# Designing a minibinder against an AsnC-family transcriptional regulator

This site asks a binder to cover greasy and charged surface at the same time. Exposed valine, leucine, isoleucine and phenylalanine side chains lie among aspartates, threonines, arginines and a histidine, spread over helices, strands and loops. Burying nonpolar surface is generally favorable, whereas burying a polar group costs it its water and usually calls for a new partner.

The target is an AsnC-family transcriptional regulator from Actinomycetes, possibly a single domain of it: MAEALGIAPSTCLERVRALRQRGILTGFHADVDLAAIGRGLQAMIAVRVRPPTRSVIEAFRDFVERMPEVVSVFVLTGPDDFLIHVAVRDTDHLHAVVLDKLTKRPELADVRTSIVFDHRRKRVVRPS

The starting design is an 89-residue minibinder: SNDPGYKYVVLVDENGNEKTIKGASAARSINRGIDAARELGDEEALKRLLEIKARVEAQSGKERVKLSARDFMFAHNVFVKLAKAKAAQ

Modelled complex:
Amino acid sequence: MAEALGIAPSTCLERVRALRQRGILTGFHADVDLAAIGRGLQAMIAVRVRPPTRSVIEAFRDFVERMPEVVSVFVLTGPDDFLIHVAVRDTDHLHAVVLDKLTKRPELADVRTSIVFDHRRKRVVRPS
Amino acid sequence: SNDPGYKYVVLVDENGNEKTIKGASAARSINRGIDAARELGDEEALKRLLEIKARVEAQSGKERVKLSARDFMFAHNVFVKLAKAKAAQ
């Protein structure tokens, strides 16, 4: 990172620490090749809960965050309350996650699954 | 059985993106959807799933069979519909 920006390593580290102290930089992550760790199938699971109260939404979000198959969770406004990004081994594993962990929950009103064919994330985000 | 005459199914979306899955896994998903449609008494879903199965089987003899991603996910979503209905009991 420092070499790409033309900054000495110690100065880069100081600027990163300042961004963290200001709450602008919240963490560090590595990109993982999901196929290399045996999770080559990605899916997006749209969920609507009932009732959509704060307590139900918070409890469901906490449950989903603990699932080992989950990569990220989005809490939404609109017809769905959650989008859940999962990485699984194959379609049989996807069925098991949806059936055993999601559809058995009494608060789930609707579940709709889509296979992710392509996921691209920008590595550089600039302030507007 | 869940042993189809093809090794792989290539799922294709509307933009031409492809994802290859094992033929046996695809066959299981389609058959689970059919069984679920029957148990739900959803005749329209059953008719559509039987047509999907027929289109896949008409390609028998090929190692790689094409199936639209939408049709495959329809089978999955019918199965999910049954699982939700049972959970509400």

All structures and binding effects described here are computed, and none is measured.

At the outset, the binder's first two strands gather around the target's Phe117, its first helix faces the target's Asp92, and its third helix runs across the site from Phe117 to Thr103. Each round mutates the running best and is judged against it.

Round 1. The binder receives tryptophan in place of Asn17, on its second strand, and asparagine in place of Ser29, on its first helix. In this variant, its predicted hold on the target is stronger. Asn17 rests against the target's Phe117 alone, while the broad tryptophan ring also reaches Asp118. Ser29 only grazes the target's Thr91 and His95, and Asn29 finds no lasting partner. Elsewhere, the binder's His76 lets go of Thr113, and its Ala83 of Thr103. The extra surface under the tryptophan is a plausible cause, but the mutations arrive together and neither can take the credit. Both are carried forward.

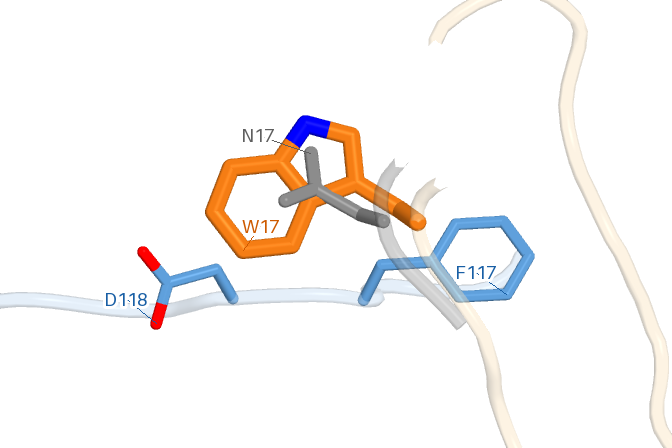
Tryptophan in place of Asn17 beside the target's Phe117 and Asp118, with the old side chain gray, the new one orange and target residues blue. In every panel, a dashed line is a polar contact in that particular model; some don't hold up in repeat predictions, and the text doesn't count them.

Round 2. With asparagine back in place of Trp17 and alanine in place of neighboring Lys19, the computed call is worse. Position 17 gives up the target's Asp118. Lys19 hydrogen-bonds to the backbone of the target's Gly40 and lays its chain against Leu41 and Phe117, whereas alanine keeps only Phe117. Either shortening could be responsible, and a new contact between the binder's Lys84 and the target's Thr103 does not make up the difference. Trp17 and Lys19 stay.

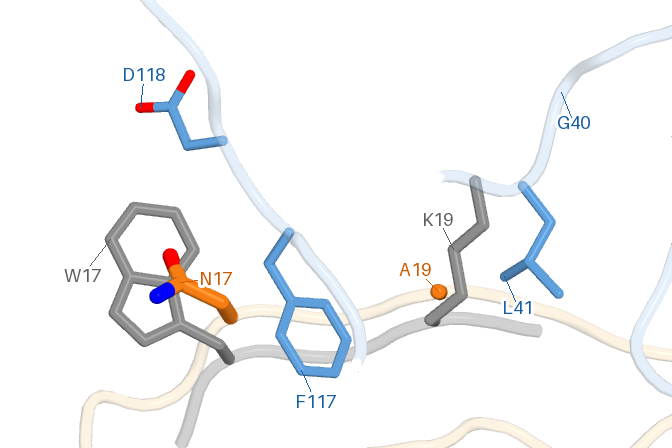
Alanine in place of Lys19 and asparagine in place of Trp17, with the target's Gly40, Leu41, Phe117 and Asp118.

Round 3. Tyrosine in place of Arg32, on the binder's first helix, gives a decline in predicted affinity. Both side chains lie against the target's His95, but only arginine forms a salt bridge with Asp92. Losing that charge pairing is the likely cost, and Arg32 remains.

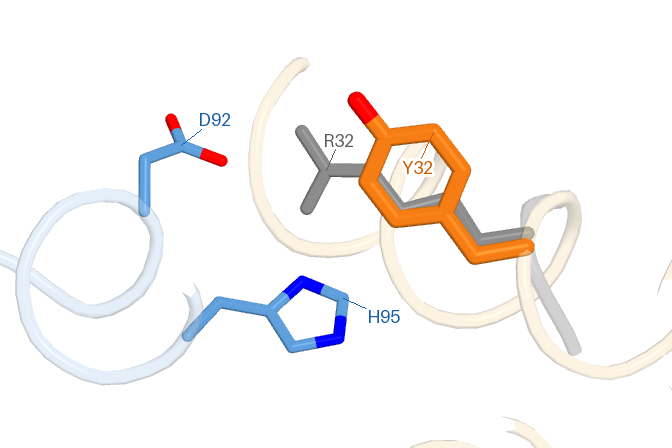
Tyrosine in place of Arg32, with the target's Asp92 and His95.

Round 4. The mutation is arginine in place of Trp17, and the modelled verdict is destabilizing for binding. One might expect arginine to pair with the target's Asp118, yet it touches only Phe117. Because position 17 changes alone here, the result suggests that a broad, rigid ring suits this loop better than a flexible charged chain. Trp17 is retained.

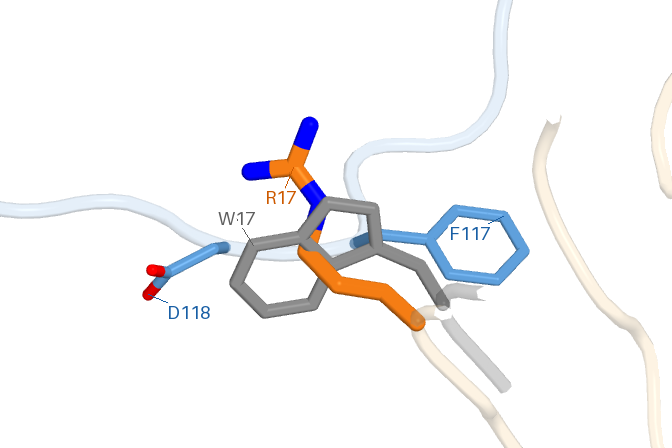
Arginine in place of Trp17, with the target's Phe117 and Asp118.

Round 5. With arginine in place of Ser25, on the binder's first helix, predicted affinity falls far below the running best. Serine hydrogen-bonds to the target's Asp92. The variant cannot be placed on the target with confidence, so there are no new contacts to interpret. Arginine's charge should complement aspartate, but it may simply be too long for a gap that serine bridges. Ser25 stays.

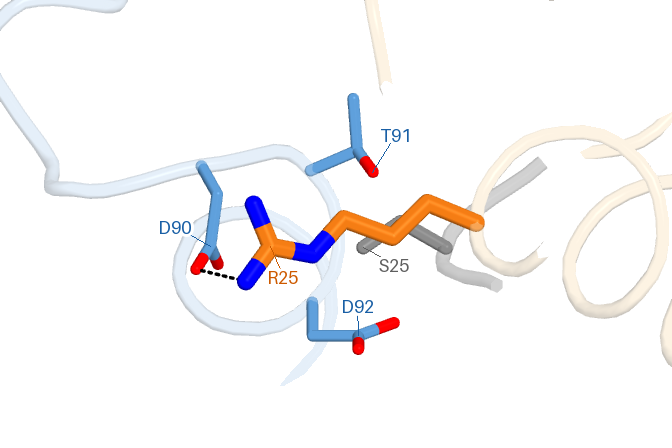
Arginine in place of Ser25, with the target's Asp90, Thr91 and Asp92.

Round 6. Relative to the running best, asparagine in place of His76 makes a poorer predicted binder. From the middle of the binder's third helix, the histidine ring sits against the target's Val98. The smaller amide only brushes His95, Leu99 and Thr113, so it probably leaves this space underfilled. His76 is kept.

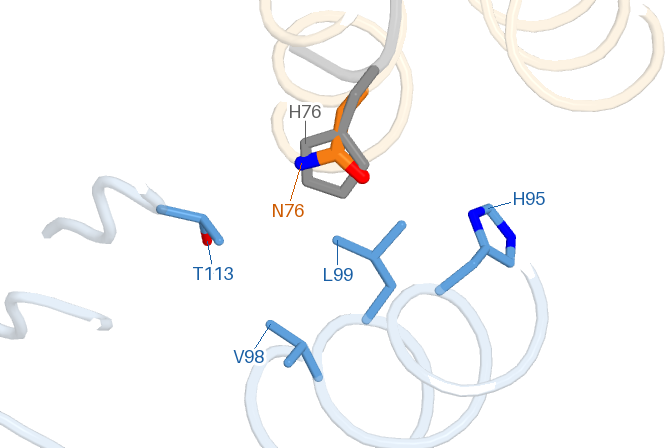
Asparagine in place of His76, with the target's His95, Val98, Leu99 and Thr113.

Round 7. With isoleucine in place of Phe79, one turn further along, the binder's predicted hold is essentially unchanged. Phenylalanine covers the target's His95 and Leu99, and isoleucine only Leu99. His95 also loses the binder's Arg32, but gains hydrogen bonds with Asn29 and His76 and packs against Asn29. These exchanges may roughly cancel. The running best keeps Phe79.

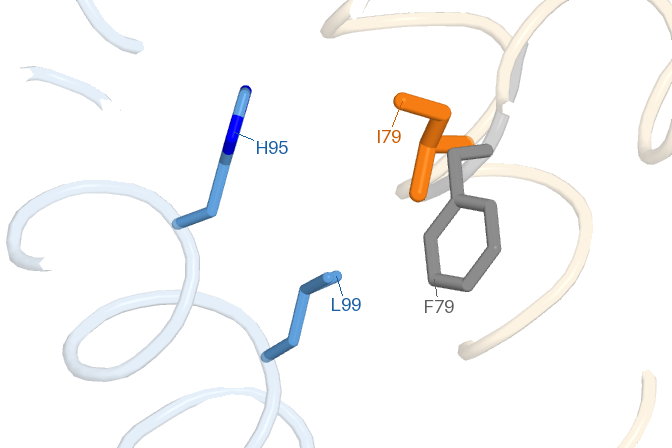
Isoleucine in place of Phe79, with the target's His95 and Leu99.

Round 8. For glutamine in place of Leu11, on the binder's first strand, together with leucine in place of Ile21, on its second, the computed call is far worse. Leu11 lies against the target's Phe117 and Ile21 against Thr91, while the variant has no reliable bound arrangement. Glutamine makes a greasy position polar, and leucine gives up the branching near the backbone that strands favor. Either could disturb the interface or the binder's own fold. Both are discarded.

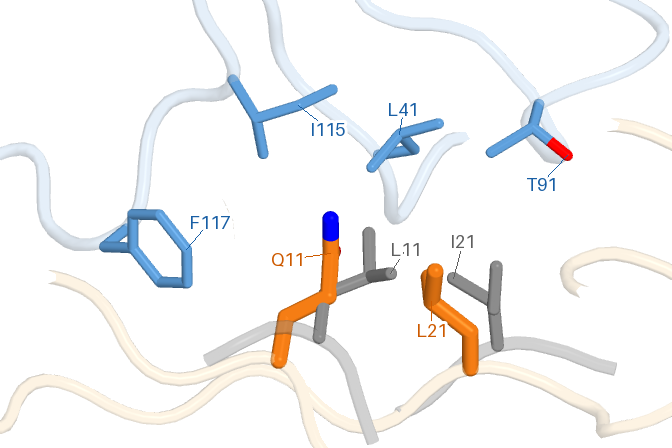
Glutamine in place of Leu11 and leucine in place of Ile21, with the target's Leu41, Thr91, Ile115 and Phe117.

Round 9. Leucine in place of Lys84, late in the binder's third helix, improves predicted affinity. Lysine makes a salt bridge with the target's Asp110 and a hydrogen bond to the backbone of Ala109. Leucine trades these for packing against Thr103, Leu108 and Asp110, while the binder's Leu11 slips off Phe117. Exposed polar bonds compete with water, so covering nonpolar surface may be worth more here. Leu84 joins the running best.

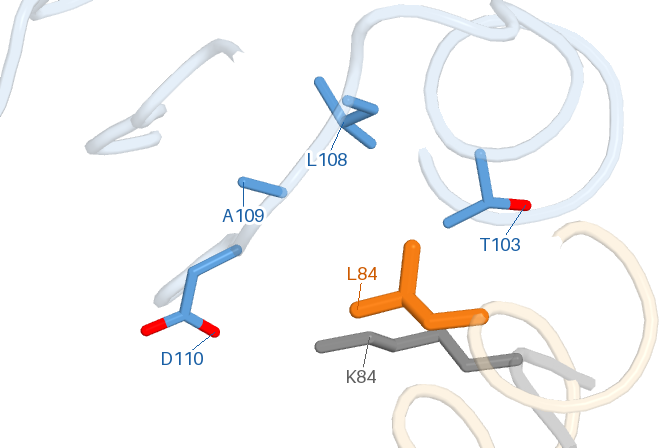
Leucine in place of Lys84, with the target's Thr103, Leu108, Ala109 and Asp110.

Round 10. Methionine in place of Asp13, on the binder's first strand, is predicted to destabilize binding. Both residues touch the target's Phe117, and the variant even brings the binder's Lys19 onto Ile115 and its Ala83 onto Thr103. The contacts do not explain the decline. Asp13 stays.

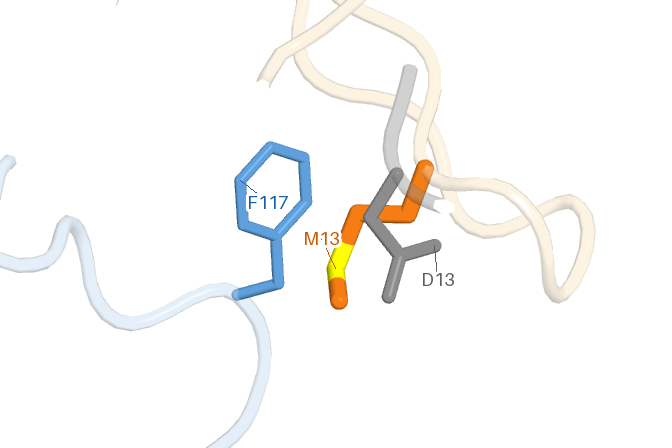
Methionine in place of Asp13, with the target's Phe117.

Round 11. With isoleucine in place of Val80, on the binder's third helix, modelled affinity about matches the running best. The contact moves from the target's Leu99 to Val98, one nonpolar neighbor for another, and the extra carbon appears to earn nothing. Val80 is retained.

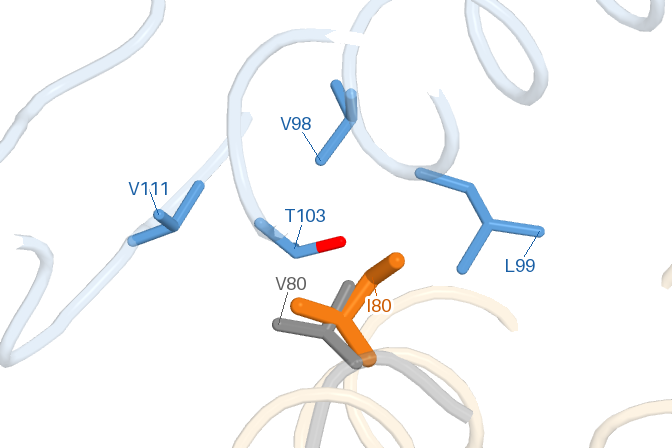
Isoleucine in place of Val80, with the target's Val98, Leu99, Thr103 and Val111.

Round 12. Valine in place of Leu84 makes the design a poorer predicted binder. Where leucine settles against the target's Thr103, Leu108 and Asp110, valine merely skims Thr103, Leu108 and Ala109. The binder's His76 regains a hydrogen bond to Thr113 and its Val80 meets Val98, but these do not compensate. Valine probably lacks the reach, and it is also less comfortable in a helix. Leu84 remains.

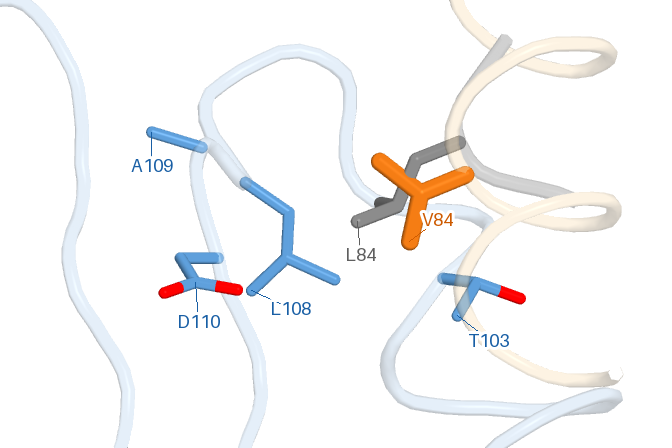
Valine in place of Leu84, with the target's Thr103, Leu108, Ala109 and Asp110.

Round 13. With leucine in place of Ala87, near the end of the binder's third helix, the predicted hold is stronger. Alanine hardly reaches the target's Thr103, whereas leucine extends to Arg105 and Leu108 in the adjoining loop. The binder's Leu84 loses Thr103, but the newly covered surface seems to outweigh that. Leu87 is carried forward.

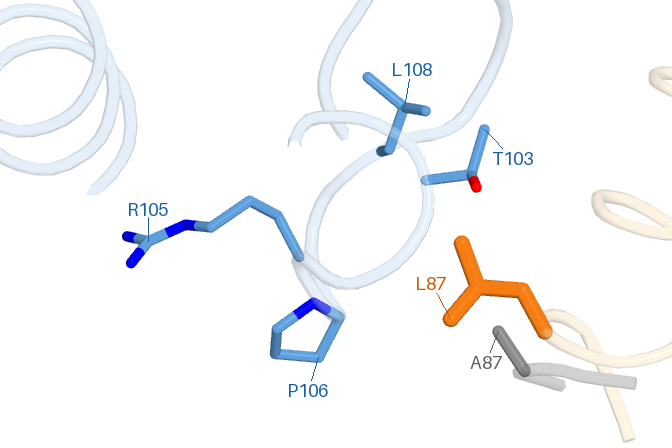
Leucine in place of Ala87, with the target's Thr103, Arg105, Pro106 and Leu108.

Round 14. For tyrosine in place of Leu84, the computed call is far worse. Leu84 now makes only light contact with the target's Thr103 and the stretch from Leu108 to Val111, which might suggest room to grow. Yet the tyrosine variant yields no dependable model of the complex. Its long, rigid ring may not fit, which, alongside the lysine and valine results, points to a preference for a medium-sized nonpolar side chain. Leu84 stays.

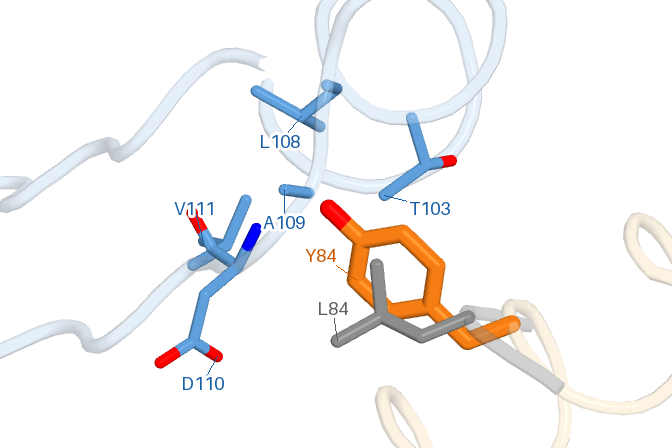
Tyrosine in place of Leu84, with the target's Thr103, Leu108, Ala109, Asp110 and Val111.

Round 15. Arginine in place of Phe79 improves predicted affinity over the running best. Like phenylalanine, it lies against the target's His95 and Leu99, as its carbon chain and flat end group allow. His95 loses the binder's Arg32 but gains packing from Asn29 and Phe72 and a hydrogen bond with His76. Isoleucine brings a similar rearrangement in round 7 without benefit, so arginine's advantage may lie in keeping its own contact with His95 as well. Arg79 is adopted.

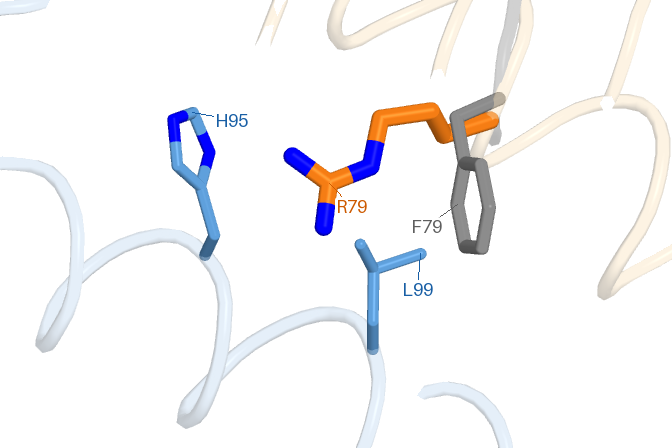
Arginine in place of Phe79, with the target's His95 and Leu99.

Round 16. Glutamate in place of Leu11, combined with leucine in place of Phe72 on the binder's third helix, is predicted to be strongly destabilizing for binding. Leu11 lightly touches the target's Ile115 and Phe117, and Phe72 spans Thr91, His95 and Ile115. Neither replacement holds a steady contact, and the binder's Asp13 also leaves Phe117. A charge near nonpolar surface and the loss of a central ring are both plausible causes, and this round cannot separate them. Both mutations are dropped.

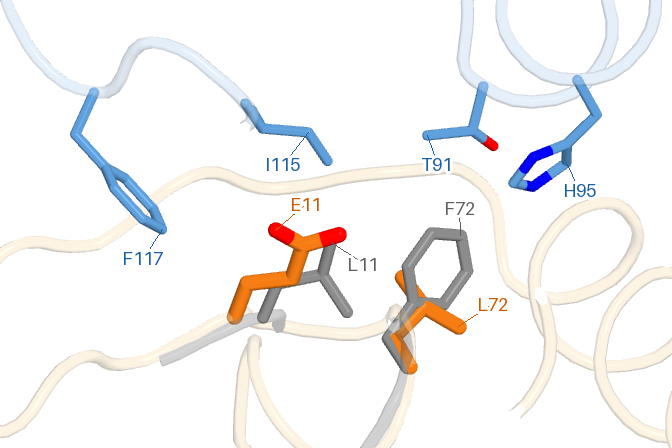
Leucine in place of Phe72 and glutamate in place of Leu11, with the target's Thr91, His95, Ile115 and Phe117.

The best design overall comes from round 15 and carries Trp17, Asn29, Arg79, Leu84 and Leu87. It is predicted to bind far better than the start, with a confidently modelled interface.

Its sequence is: SNDPGYKYVVLVDENGWEKTIKGASAARNINRGIDAARELGDEEALKRLLEIKARVEAQSGKERVKLSARDFMFAHNVRVKLALAKLAQ

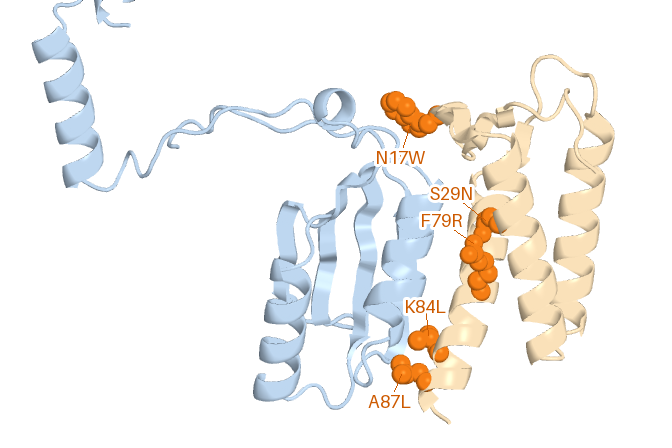
The whole final complex, with the target pale blue, the binder pale orange and the side chains that differ from the start as orange spheres.

The predictions favor a binder that covers both ends of this site and fills the middle. At one end, the target's Phe117 is surrounded by the binder's Asp13, Trp17, Lys19 and Ala69, with a broad ring preferred at position 17. At the other, the target's Leu108 and its loop suit leucines at binder positions 84 and 87. Between them, the binder's Phe72 and Met73 cover Ile115, while a ring at 76 and a long arginine at 79 enclose His95 and reach Val98 and Leu99. Valine and isoleucine serve about equally at 80. The target's Asp92 is met by a small hydrogen-bonding serine at 25 and by Arg28. Arginine also beats tyrosine at 32, although its salt bridge is absent from the final model.

The predictions argue against bulky replacements at binder positions 25 and 84, shorter side chains at 76 and 84, and methionine at 13. Polar replacements for Leu11 also deserve caution, though each is tested only alongside another mutation. Matching charges is not enough at this site: the side chain apparently has to fit the space too.